The starting design is an 87-residue helical minibinder that lays its first two helices against a barrier-to-autointegration factor-like protein. All structures and binding effects here are computed, not measured in a lab.

Target: MKQNIFKRCIAYNIHKSVNSTSKKYIIFINESMAFKPVTAIPGVGPVYGRRLAEKGFSLAPQVYGKYLQKNEAEFKLWFQEICGASAKTQIDCCRAFHEWSDNFL

Starting binder: DILEVIKWLIGRLEKILSEAGEGDNIEFTLERAEDIIVIIKFLIKEEEEEDEDEEEEEKEELKVLISKLNALSPLVAFFSEFFKKNQ

Predicted structure:
Amino acid sequence: MKQNIFKRCIAYNIHKSVNSTSKKYIIFINESMAFKPVTAIPGVGPVYGRRLAEKGFSLAPQVYGKYLQKNEAEFKLWFQEICGASAKTQIDCCRAFHEWSDNFL
Amino acid sequence: DILEVIKWLIGRLEKILSEAGEGDNIEFTLERAEDIIVIIKFLIKEEEEEDEDEEEEEKEELKVLISKLNALSPLVAFFSEFFKKNQ
């Protein structure tokens, strides 16, 4: 009964998501990012978004390109350096990019 | 290395397209392909902005990758529009 195992895994992940995940996260991982602003990235609000845009990163795929070029530790460091992203924002962003990759790549 | 990421993404694009006739959701498959193309184009732009310091061999490799993308991108756009009209 593989479907029952999947249901338990999905329920566990949904439970975890409800405790720490927003509608913003669900929307991001299930939609094209092609023309989305960086503020569509989970954890990135107007302040982080403005800082990213000031450094030339106004669109989500530009930040995603850095995620693809770097391992997770390097990306988190870059993300903190470029816009001051908190540890929570770093984790939320990486989780969103990972899940988006699973859905779209 | 940015060129390696571009190569990898082109490989993913080609694989997704090779599987397109086998799946039930061709429209989503083409949406995935279009997104990958957009991401590759941003990476190419990033690399071109830094090319003044690059070796000639790296410039030639980038030209090959762009050529592959240009062969695939119009086909993806055409089929995506075609299947959208049939919804």

The binder's helix 1 rests against the target's Leu68, Gln69 and C-terminal Leu105. Helix 2 runs from target Phe104, past Trp100 and the loop from Ser32 to Ala34, to the helix bearing Pro61, Tyr64 and Lys66. Each mutant is built on the running best, initially this design.

The first mutant combines R12Y and V38F, and the predicted binding verdict is much worse. Binder Arg12 hydrogen-bonds to the backbone of target Leu105, and binder Val38 sits against target Ala34. The mutant cannot be placed reliably, so a lost bond, crowding at the loop, or both could be responsible.

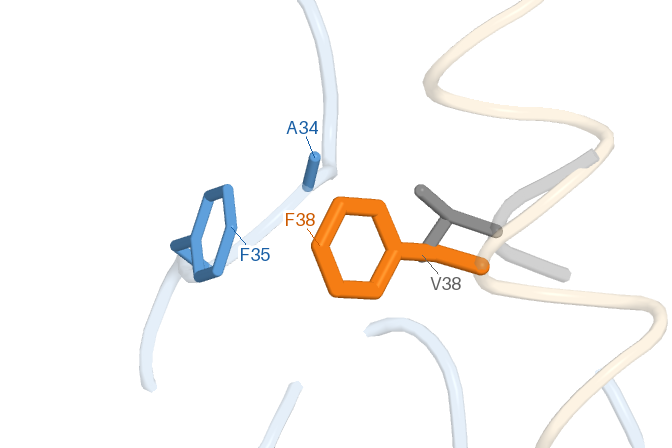
V38F beside Ala34 and Phe35, with the old side chain gray, the new one orange and target residues blue. Each close-up shows one of several predicted models, with close polar atoms joined by dashes; the text follows the consensus of the predictions, so the two can differ.

Relative to the running best, F42H gives a roughly equivalent binder in the model. Phenylalanine touches target Leu59, Pro61 and Gln62, while the smaller, more polar histidine keeps the latter two. That suggests the Leu59 contact adds little. With no gain, Phe42 stays.

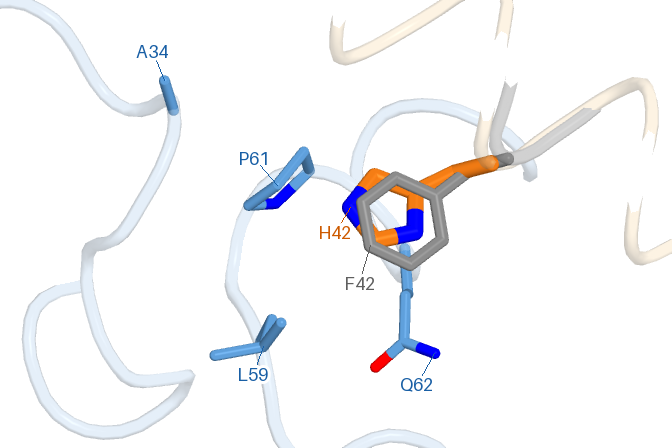
F42H near target Leu59, Pro61 and Gln62.

The model estimates that Q87N leaves binding about the same. Neither amide makes lasting contact with the target from the binder's C-terminus, and glutamine is retained.

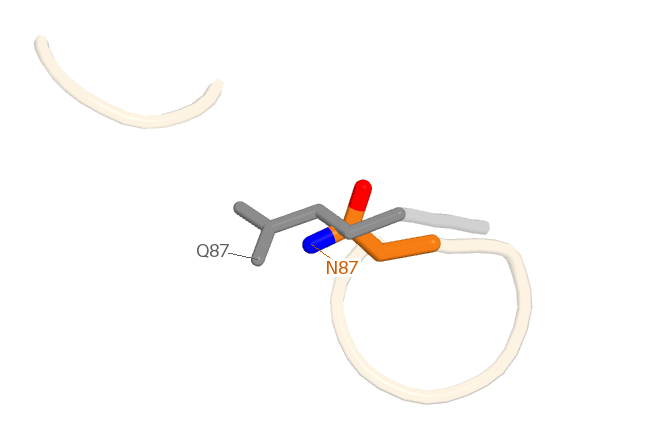
Q87N, with no target residue close enough to draw.

Where R12K is made, predicted affinity is preserved. Lysine only grazes target Leu105, and the hydrogen bonds to that residue's backbone from binder positions 12 and 32 both disappear. They seem dispensable, at least with a positive charge still nearby, but the mutation is not adopted.

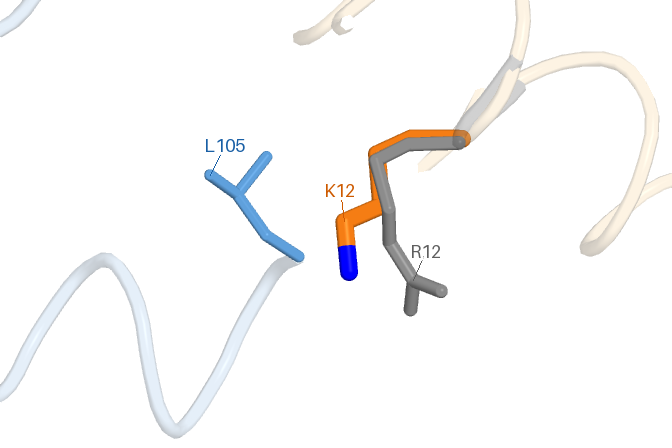
R12K beside target Leu105.

For E31N with I39R, the computed verdict is far weaker binding. Binder Glu31 lies against target Phe104, and binder Ile39 against target Tyr64 and Trp100. No dependable bound structure emerges for the mutant. Burying a charge among those rings is a plausible cause, though this pair cannot separate the two mutations.

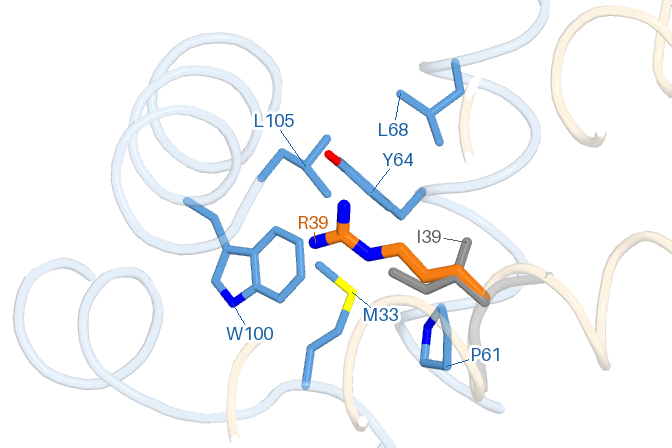
I39R laid onto the earlier design's pose, near target Tyr64 and Trp100.

I2V is predicted to bind about as well as the running best. Valine is one carbon smaller yet still reaches target Gln69, so the extra carbon appears unimportant. The binder keeps Ile2.

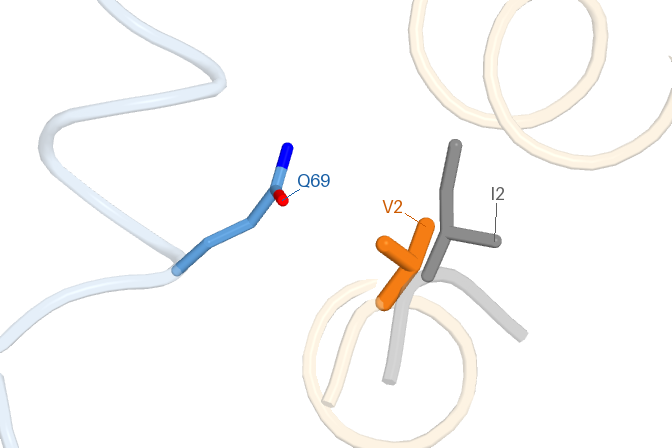
I2V beside target Gln69.

By the model's estimate, I36L diminishes binding. Both isomers touch target Leu105, so the contacts alone do not explain the loss. Perhaps isoleucine's branching suits this hydrophobic space better.

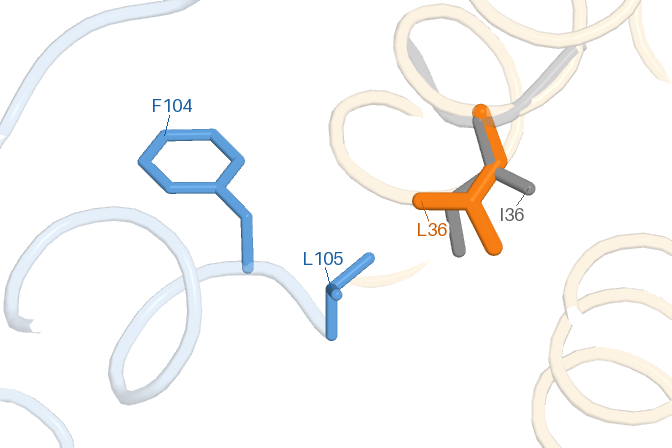
I36L near target Phe104 and Leu105.

With L43Y, expected affinity drops sharply. Leucine lies against target Gly65 and Gln69, where glycine's lack of a side chain lets helices approach closely. The mutant has no trustworthy placement, possibly because a long ring with a polar tip cannot fit there.

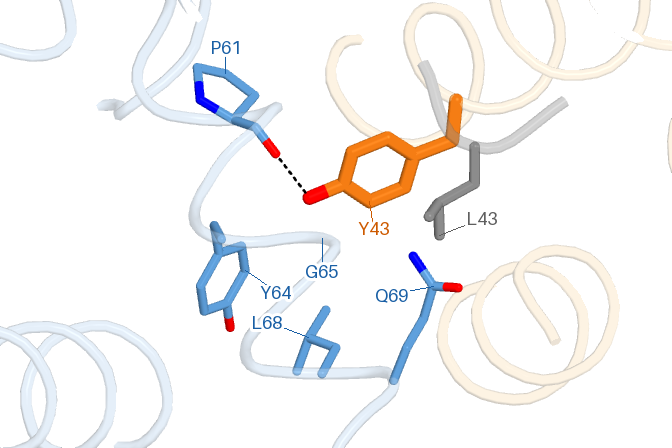
L43Y near target Gly65, Leu68 and Gln69.

The modelled verdict on F42L is steady binding. Like histidine, leucine gives up target Leu59 and holds on to Pro61 and Gln62, so this position apparently needs no aromatic ring. The starting design remains the running best.

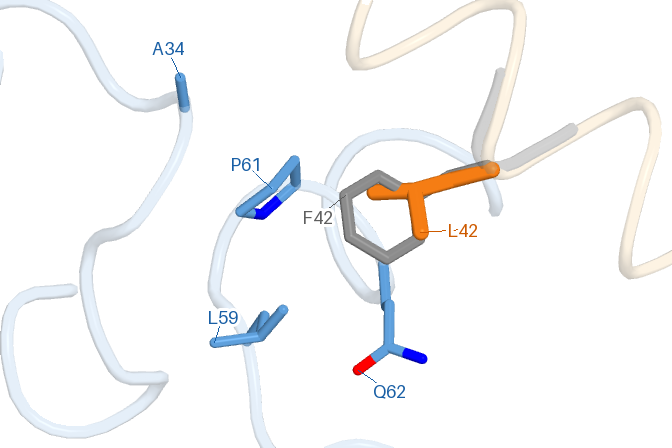
F42L near target Leu59, Pro61 and Gln62.

Together, D1S and W8Y make a better predicted binder than the running best. Binder position 1 has no persistent target contact as either residue, and tyrosine merely brushes target Leu105 where tryptophan packed against it. The contacts do not account for the gain, and neither mutation can take the credit alone. Both are carried forward.

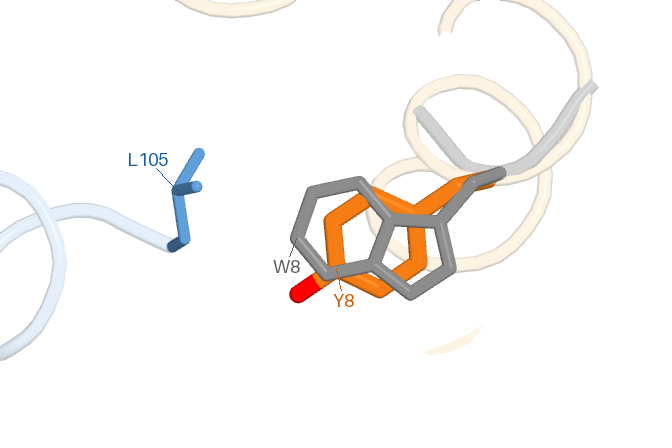
W8Y beside target Leu105.

The model estimates that adding L9F and L43K greatly diminishes binding. Binder Leu9 nestles against target Leu68 and Leu105, while binder Leu43 covers target Gly65 and Gln69. The mutant finds no convincing bound position. Extra bulk among the leucines or a charge in the close helix contact could each be costly.

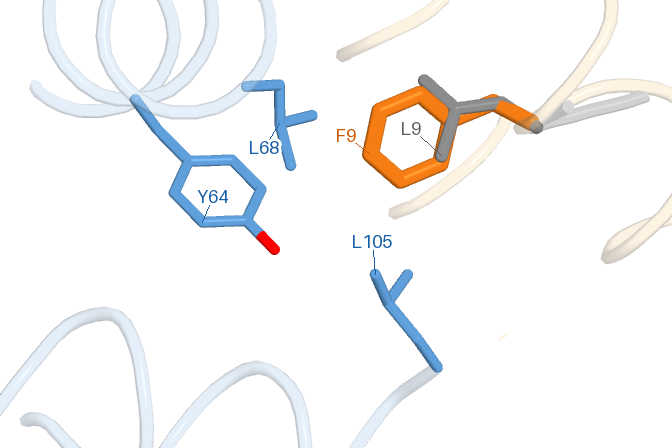
L9F laid onto the earlier design's pose, near target Tyr64, Leu68 and Leu105.

Where I39F is made, computed affinity falls steeply. Phenylalanine keeps isoleucine's contacts with target Tyr64 and Trp100 and adds Met33 and Pro61. However, binder Leu9 loses target Leu105, and binder Leu43 loses target Gly65. The ring probably props the surfaces apart, gaining contacts at its neighbours' expense.

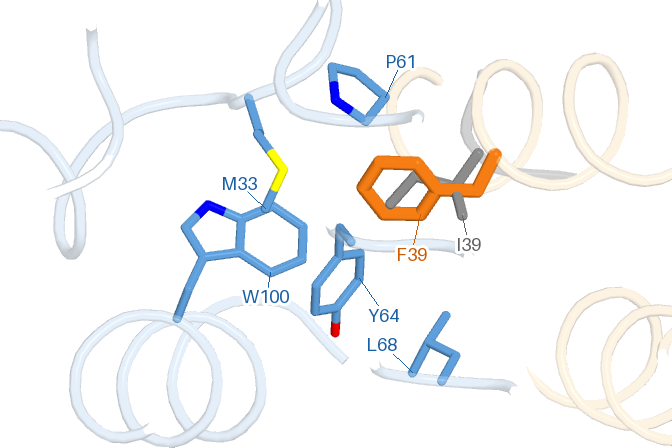
I39F among target Met33, Pro61, Tyr64 and Trp100.

For R12P with D35E, the predicted verdict is much worse binding. Binder Asp35 hydrogen-bonds to target Ser32 and the Met33 backbone while resting against Trp100, and the longer glutamate may overshoot that arrangement. Proline cannot reproduce Arg12's bond to target Leu105 and tends to break helices. With no reliable structure for the mutant complex, either could be responsible.

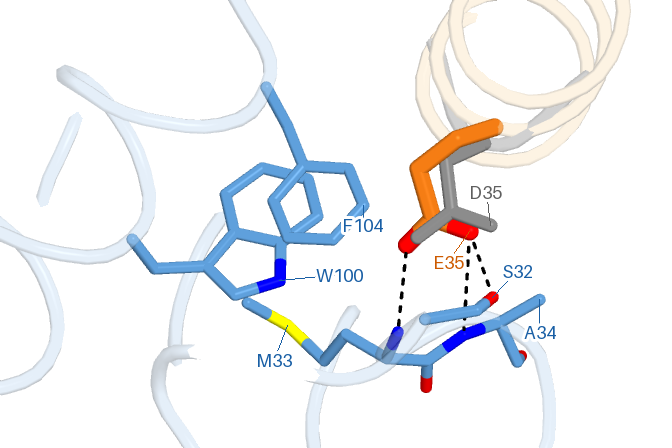
D35E near target Ser32, Met33 and Trp100.

Relative to the running best, S80R makes a better binder in the model. Neither serine nor arginine steadily touches the target from this spot on helix 3, but binder Glu31 gains a hydrogen bond to the backbone of target Ser32. The effect may be indirect, perhaps through added positive charge on a very acidic binder. S80R joins the running best.

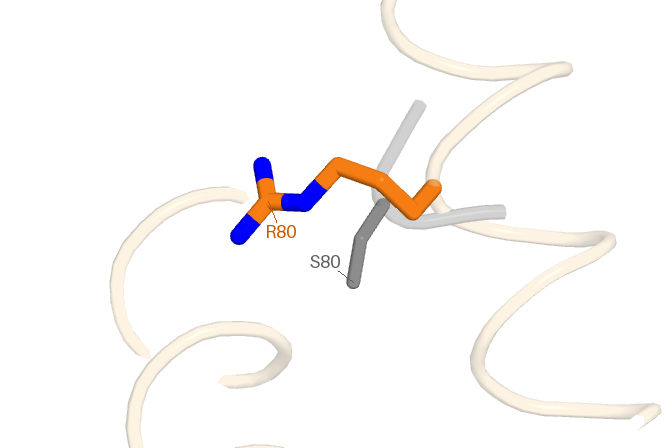
S80R, with no target residue close enough to draw.

The model has I36W severely weakening binding. Isoleucine fits against target Leu105, whereas the tryptophan mutant cannot be positioned with confidence. Taken with I36L, this suggests a space sensitive to both shape and size.

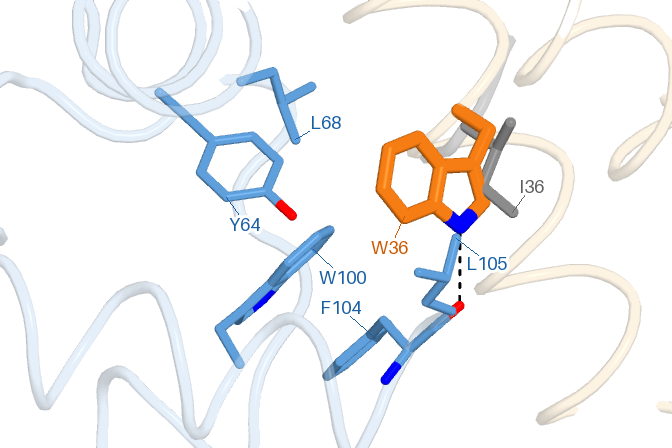
I36W among target Trp100, Phe104 and Leu105.

With E31A, predicted affinity holds. Alanine gives up glutamate's hydrogen bond to target Ser32 and its packing against Ser32 and Phe104. These contacts seem to be worth little, which also cautions against crediting that bond for the S80R gain. Glu31 stays in the binder.

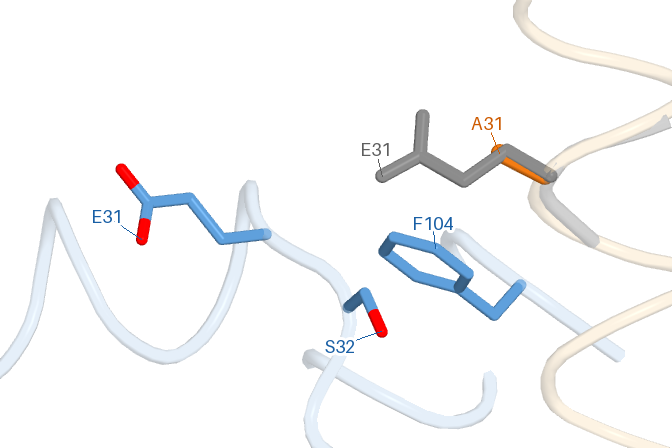
The binder's E31A near target Ser32 and Phe104.

For I2Y with F28N, the computed verdict is far poorer binding. Tyrosine only skims target Gln69 where isoleucine packed against it, and asparagine abandons phenylalanine's contact with target Phe104. Binder Glu31 also loses its bond to target Ser32. Losing the contact between aromatic rings is a reasonable suspect, but neither mutation is tested alone.

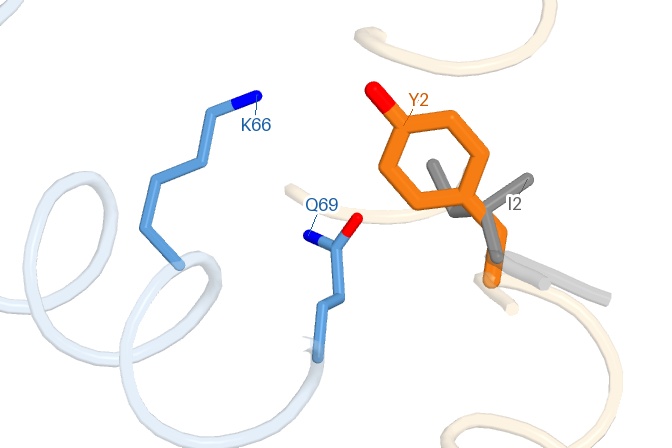
I2Y near target Lys66 and Gln69.

The best design overall carries D1S, W8Y and S80R. It is predicted to bind better than the start, with a confidently modelled interface.

Final binder: SILEVIKYLIGRLEKILSEAGEGDNIEFTLERAEDIIVIIKFLIKEEEEEDEDEEEEEKEELKVLISKLNALSPLVAFFREFFKKNQ

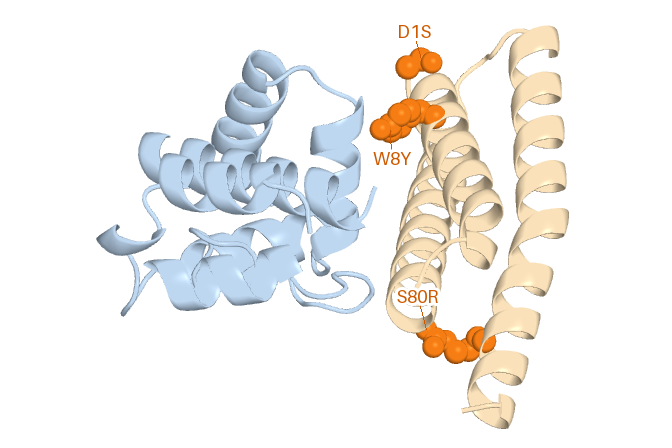
The final complex, with the target pale blue, the binder pale orange and side chains that differ from the start as orange spheres.

For this target, the predictions favor a close-fitting aliphatic core on the binder: Ile36 against target Leu105, Ile39 against target Tyr64 and Trp100, and Leu43 over target Gly65. They also favor keeping the binder's hydrophobic Leu9, small Val38, aromatic Phe28 and short, hydrogen-bonding Asp35, although that evidence comes only from paired mutations. Binder Arg32 bonds to the target's C-terminal backbone and binder Glu46 forms a salt bridge with target Lys66, but neither is varied.

Binder positions 2, 12, 31 and 42 tolerate certain smaller side chains, and the predicted gains come from the interface's edge or beyond it. The things to avoid are aromatic rings at binder positions 36, 39 and 43, even a switch to leucine at 36, and probably charges in that core or proline within helix 1.